Side-chain recognition between a nanobody and the regulator SlyA

The target, transcriptional regulator SlyA from Coriobacteriales: MVPEDAAGPLFKVINERMQASADADLKEQGLTFAQSQVIVYLIEHAGRALQKEIETSLKVSHPTVSGLVSRLEKNGFVRTWVAEDDRRNKVVELTDKAHDAGDRMRATMRERDRELLAGLDEREQTELIRMLRRIYANVCKQ

The starting binder, a 114-residue nanobody: DVQLQESGGGLVQAGGSLRLSCAASGSLSDFFAVGWWRQAPGKEREFVARISVWSGIILADSVKGRFTISIDSAENTLALQMNRLKPEDTAVYYCFAANFRAYWGQGTQVTVSS

Structures and binding effects here are all model predictions, untested by any assay. Residues are numbered sequentially along each chain, not by an antibody scheme, and every substitution is in the binder.

The site is mostly helical. One stretch of the target presents Val40, Ile43, Glu44 and His45, followed by Ala46 in a loop, and another presents Met105, Arg106, Met109 and Arg110. The binder's CDR1 loop lies against the latter, while CDR2 gathers around Glu44. CDR3 reaches a hydrophobic patch that includes the target's Ile39 and Phe77, and joins the framework in covering Ala46. The starting binder serves as the first best design so far.

Variant 1. The binder carrying Val53Gly shows a predicted loss of affinity relative to the starting design. Val53, in CDR2, rests against the target's Met109, whereas glycine makes no lasting contact. The binder's Phe32 and Phe100 also lose the target's Met105, so the valine may support packing beyond its own.

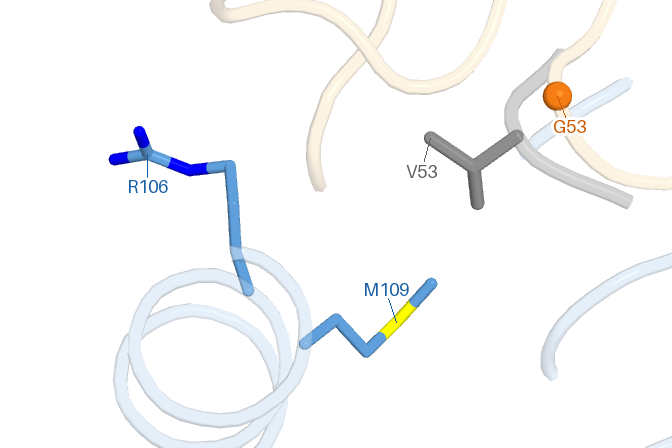
Val53Gly near the target's Arg106 and Met109, with the old side chain gray, the new one orange and target residues blue, as in all close-ups. Here and below, any dashes link polar atoms that lie close in one sampled model; some don't hold up in repeat predictions, and the text doesn't count them.

Variant 2. The Trp54Ile variant is predicted to lose affinity. The broad indole of this CDR2 residue covers the target's Val40, Ile43 and Glu44, but isoleucine reaches only Val40. Hydrophobic character alone appears insufficient where the surface calls for a large side chain.

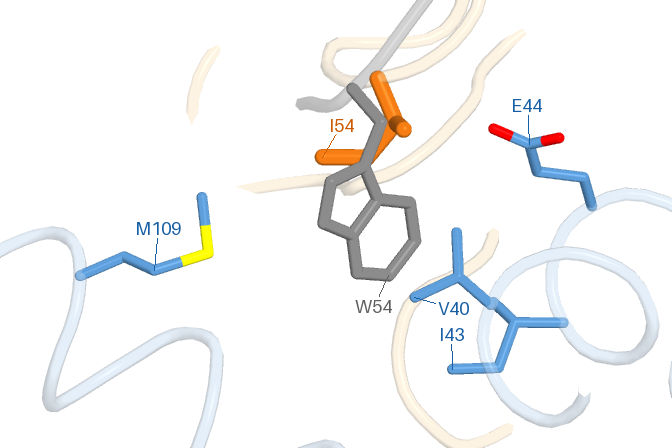
Trp54Ile with the target's Val40, Ile43, Glu44 and Met109.

Variant 3. For Phe96Arg, we would expect binding to be much weaker than that of the best design so far. Phe96, at the base of CDR3, lies against the target's Ala46. With arginine, no reliable binding geometry emerges, plausibly because a charged group is poorly accommodated beside this nonpolar contact.

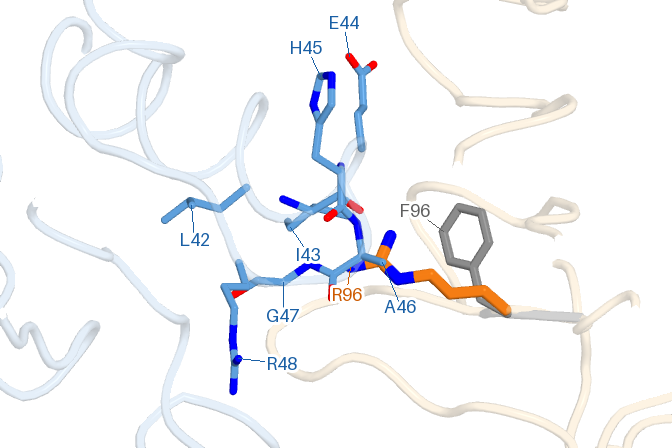
Phe96Arg laid onto the earlier pose, with target residues Leu42 through Arg48.

Variant 4. Predicted binding strength for Phe32Ser is lower than for the best design so far. In CDR1, Phe32 bridges the target's Ile43, Met105, Arg106 and Met109, while serine only grazes Ile43 and Arg106. The binder shifts, and its Arg101 loses a salt bridge to the target's Asp96. The ring probably helps seat the whole domain.

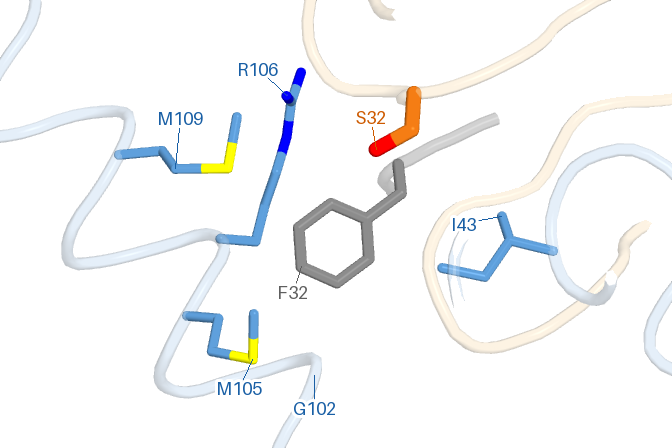
Phe32Ser with the target's Ile43, Met105, Arg106 and Met109.

Variant 5. Combining Ser29Arg, Arg50Asn and Ser55Leu gives a far weaker predicted binder. Beforehand, Ser29 in CDR1 hydrogen-bonds to the target's Arg110, while in CDR2 Arg50 forms a salt bridge and Ser55 a hydrogen bond with the target's Glu44. The variant cannot be placed with confidence. Repulsion near Arg110 and lost partners for Glu44 are both possible causes.

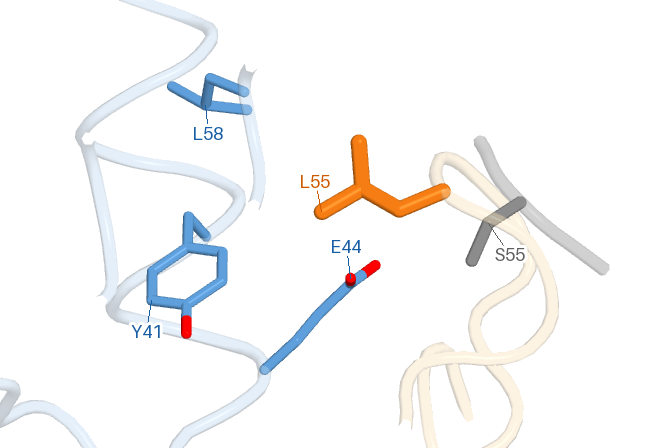
Ser55Leu with the target's Tyr41, Glu44 and Leu58.

Variant 6. Compared with the best design so far, the binder carrying Ala33Val shows a predicted gain in affinity. Alanine at this CDR1 position scarcely reaches the target's Ile43 and Glu44, whereas valine sits against both. Its added methyl groups seem to fill spare room, outweighing the contact that the binder's Ala98 loses with Ile43. Val33 is carried forward.

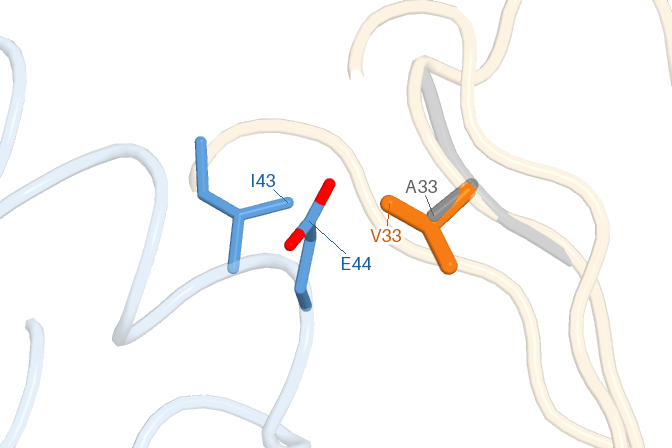
Ala33Val with the target's Ile43 and Glu44, the old binder laid onto the new pose.

Variant 7. The variant with Phe31Ala, Val33Ala and Asn99Gly is expected to lose affinity. Position 31 in CDR1 gives up a faint contact with the target's Met109, position 33 retreats from Ile43 and Glu44, and position 99 in CDR3 remains marginal. The binder's Trp54 also loses contacts it had acquired with the target's Gln19 and Ala22. The result fits the benefit of Val33, although the other substitutions may contribute.

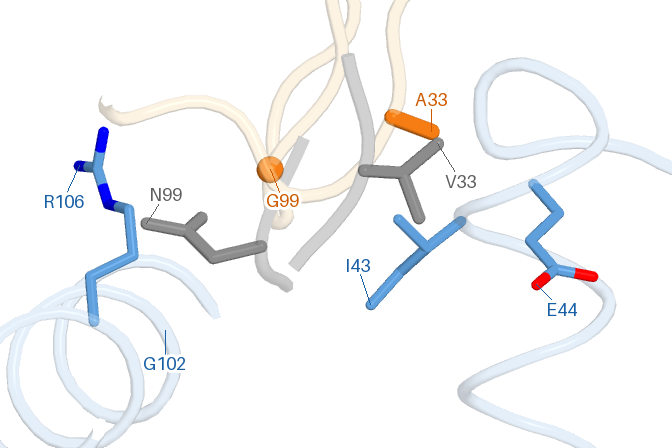
Val33Ala and Asn99Gly with the target's Ile43, Glu44, Gly102 and Arg106.

Variant 8. With Arg50Tyr, Asn99Ile and Phe100Trp together, we would expect stronger binding than with the best design so far. Tyr50 trades the salt bridge to the target's Glu44 for a hydrogen bond and extends its packing to His45. Ile99 lies against the target's Met105 and Arg106, where asparagine made only glancing contacts. Trp100 keeps the target's Leu26, Ile39, Phe77 and Ala98, exchanges Ile43 and Met105 for Leu94, and hydrogen-bonds to the Thr95 backbone, which a phenyl ring cannot do. The credit cannot be divided, and all three substitutions are carried forward.

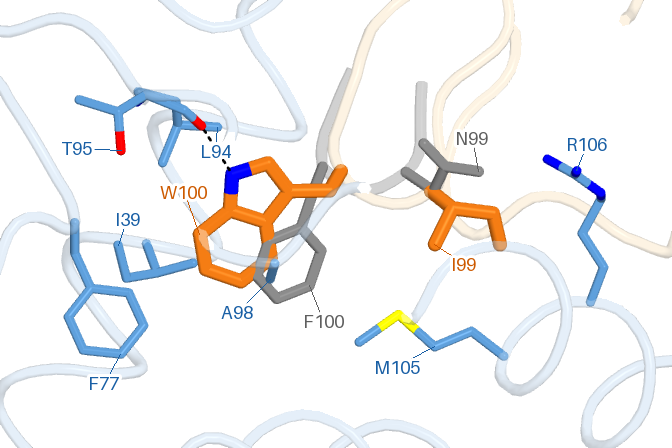
Phe100Trp and Asn99Ile with the target's Ile39, Phe77, Leu94, Thr95, Met105 and Arg106.

Variant 9. Modelled binding strength for the Ser29Asn, Asp30Phe and Ser52Thr variant is far lower than for the best design so far. In that design, Ser29 hydrogen-bonds to the target's Asp113, Asp30 pairs with its Arg110, and Ser52 hydrogen-bonds to its Glu44. No dependable complex is obtained for the variant. Losing the carboxylate or crowding either serine site could be responsible.

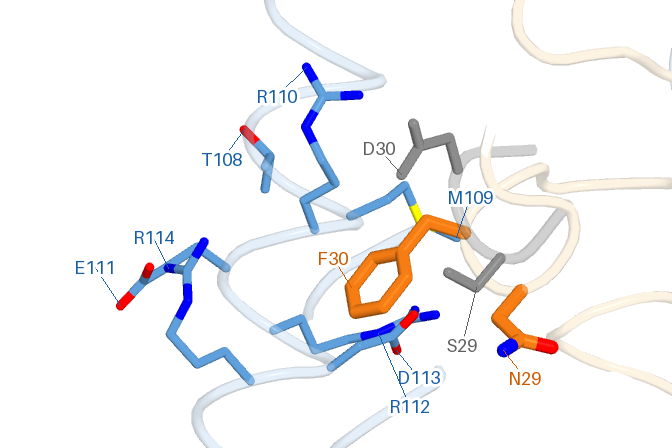
Asp30Phe and Ser29Asn laid onto the earlier pose, with target residues Thr108 through Arg114.

Variant 10. Asp30Gly, Phe96Leu and Ile99Thr together give a weaker predicted binder. Glycine forfeits the salt bridge to the target's Arg110, and threonine leaves the target's Met105 and Arg106 for Gly102. Leucine preserves the contact with the target's Ala46, which points tentatively to the other substitutions. The binder's Trp100 also loses its hydrogen bond.

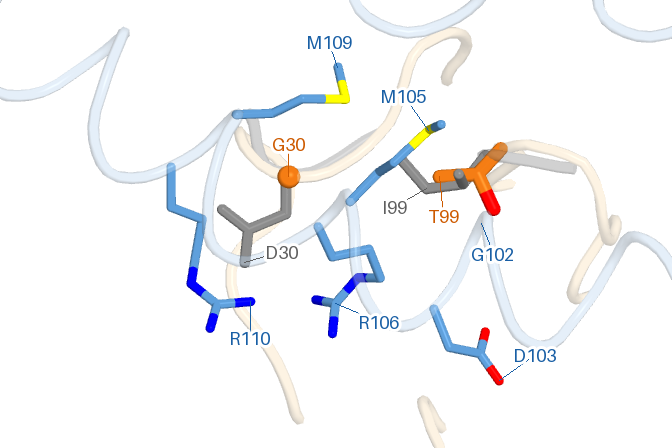
Ile99Thr and Asp30Gly with the target's Gly102, Met105, Arg106 and Arg110.

Variant 11. Against the best design so far, the binder carrying Asp30Ser alone shows a predicted loss of affinity. Aspartate lies along the target's Arg106 and Arg110 and pairs with the latter, while serine offers only a backbone hydrogen bond to Arg106. The binder's Trp100 and Arg101 also lose their bonds to the target's Thr95 and Asp96. A negative charge appears to suit this basic patch.

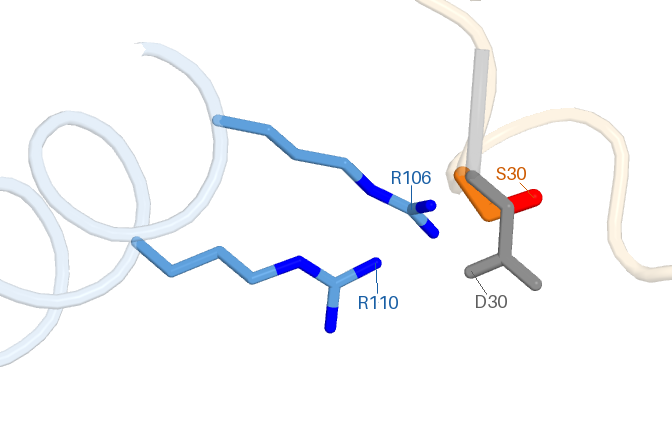
Asp30Ser with the target's Arg106 and Arg110, the old binder laid onto the new pose.

Variant 12. The Ile57Asp variant is predicted to keep about the affinity of the best design so far. At this CDR2 position, packing against the target's Tyr136 gives way to a backbone hydrogen bond with the same residue. Gains elsewhere may offset losses, which include those of the binder's Trp54 with the target's Ala22 and Asp23. The position seems tolerant, and Ile57 stays.

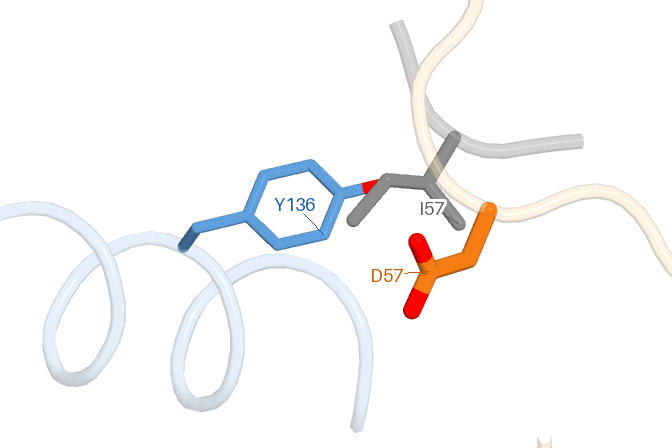
Ile57Asp with the target's Tyr136.

Variant 13. For Phe32Ser, Trp54Met and Ser55Tyr combined, we would expect much weaker binding. In the best design so far, Phe32 spans the target's Ala22, Asp25, Met105 and Met109, Trp54 covers its Ala22, Leu26, Val40 and Ile43, and Ser55 bonds to its Glu44. The variant has no well-defined position on the target. This agrees with the earlier cost of removing either ring, but leaves the effect of Tyr55 unresolved.

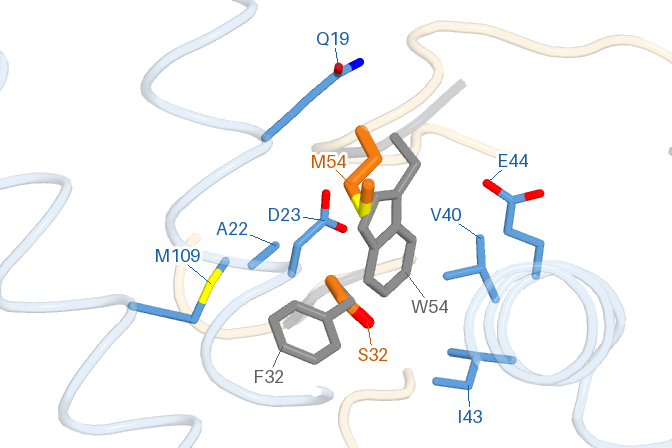
Trp54Met and Phe32Ser laid onto the earlier pose, with the target's Ala22, Val40, Ile43 and Met109.

Variant 14. Predicted binding strength with Ser52Tyr, Phe96Glu and Tyr103Met falls far below that of the best design so far. The substitutions replace a small partner of the target's Glu44, put a charge where the ring met its Ala46, and alter a CDR3 residue with no persistent target contact. The arrangement becomes too uncertain to interpret, though the result echoes Phe96Arg and may reflect intolerance of either charge there.

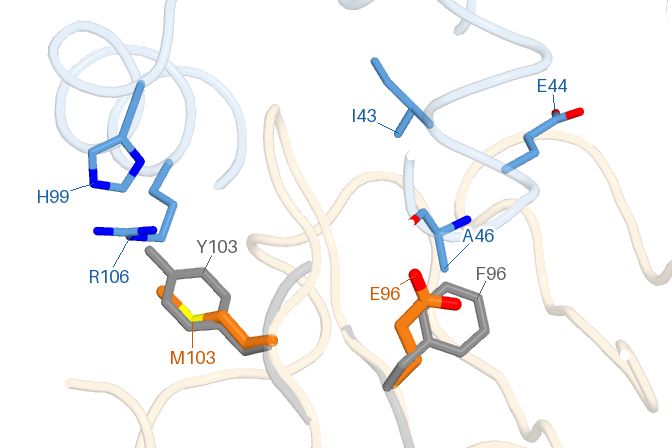
Phe96Glu and Tyr103Met laid onto the earlier pose, with the target's Ile43, Glu44, Ala46 and His99.

Variant 15. Restoring starting residues through Val33Ala, Tyr50Arg and Trp100Phe yields a much weaker predicted binder. Ala33 loses the target's Glu44. Arg50 regains the salt bridge to Glu44 but no longer covers His45, and Phe100 lacks the target's Leu94 and the bond to Thr95. Neither the recovered ion pair nor the retained Ile99 appears able to compensate.

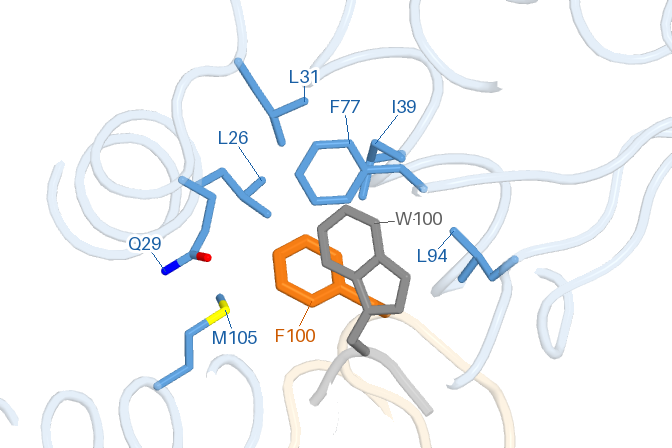
Trp100Phe with the target's Leu26, Ile39, Phe77, Leu94 and Met105.

Variant 16. Relative to the best design so far, the binder carrying Tyr50Leu shows a predicted loss of affinity. Leucine still touches the target's Glu44, but cannot hydrogen-bond to it and misses His45. The binder's Phe96 also leaves the target's Ala46. Tyrosine's advantage over leucine probably lies in combining a flat ring with a hydroxyl.

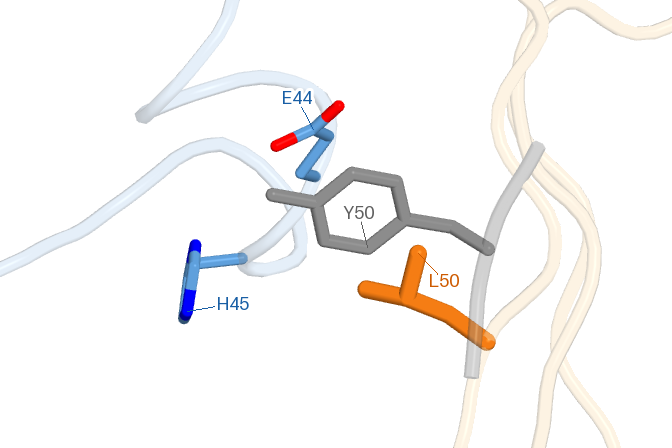
Tyr50Leu with the target's Glu44 and His45.

Variant 17. The variant with Phe32Leu, Tyr50Arg and Val53Ile is expected to lose a great deal of affinity. Leu32 retains only the target's Met109, releasing Ala22, Asp25 and Met105. Arg50 again pairs with the target's Glu44 while missing His45. Ile53 meets Met109 more firmly than valine does, but any benefit is hidden within the combination.

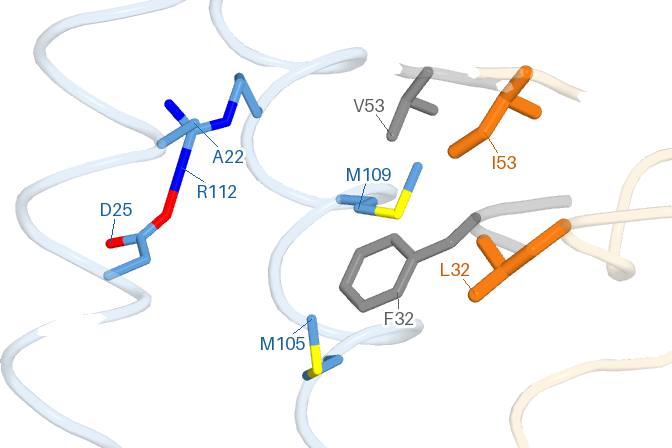
Phe32Leu and Val53Ile with the target's Ala22, Asp25, Met105 and Met109.

The best design overall is variant 8, which carries Ala33Val, Arg50Tyr, Asn99Ile and Phe100Trp. It is predicted to bind far better than the starting nanobody, with moderate confidence in the modelled interface.

Its sequence: DVQLQESGGGLVQAGGSLRLSCAASGSLSDFFVVGWWRQAPGKEREFVAYISVWSGIILADSVKGRFTISIDSAENTLALQMNRLKPEDTAVYYCFAAIWRAYWGQGTQVTVSS

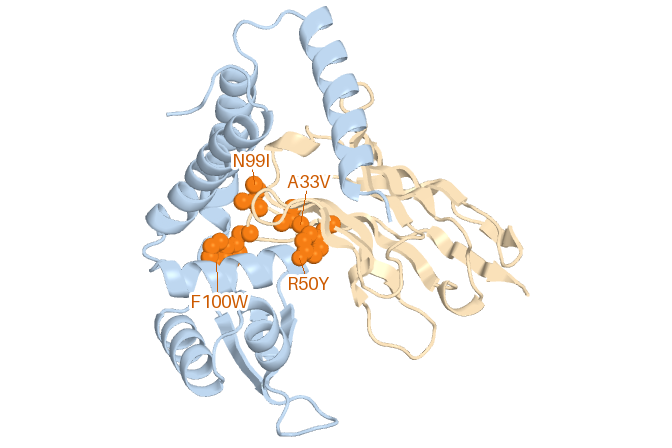
The final complex, with the target pale blue, the binder pale orange and side chains that differ from the start as orange spheres.

The predictions favor broad aromatic coverage of this target's helices. The binder's Phe32 serves the surface around the target's Met105 and Met109, and its Trp54 the surface around Val40 and Ile43. Valine at binder position 33 fills the space beside the target's Ile43 and Glu44, and valine at 53 does better than glycine. The binder's Trp100, in the patch at the target's Ile39, Phe77 and Leu94, and its Ile99, against Met105 and Arg106, are favored as part of a group rather than individually.

Among polar contacts, the predictions favor aspartate at binder position 30, facing the target's Arg110, and tyrosine at 50, bonding to Glu44 while covering His45. The binder's Ser52 and Ser55 also bond to Glu44 and are reasonable to keep, although neither is varied alone. Position 57 tolerates a change of character. The models argue against shrinking the rings at 32 and 54, neutralizing Asp30, and placing a charge at binder position 96, where a nonpolar side chain meets the target's Ala46.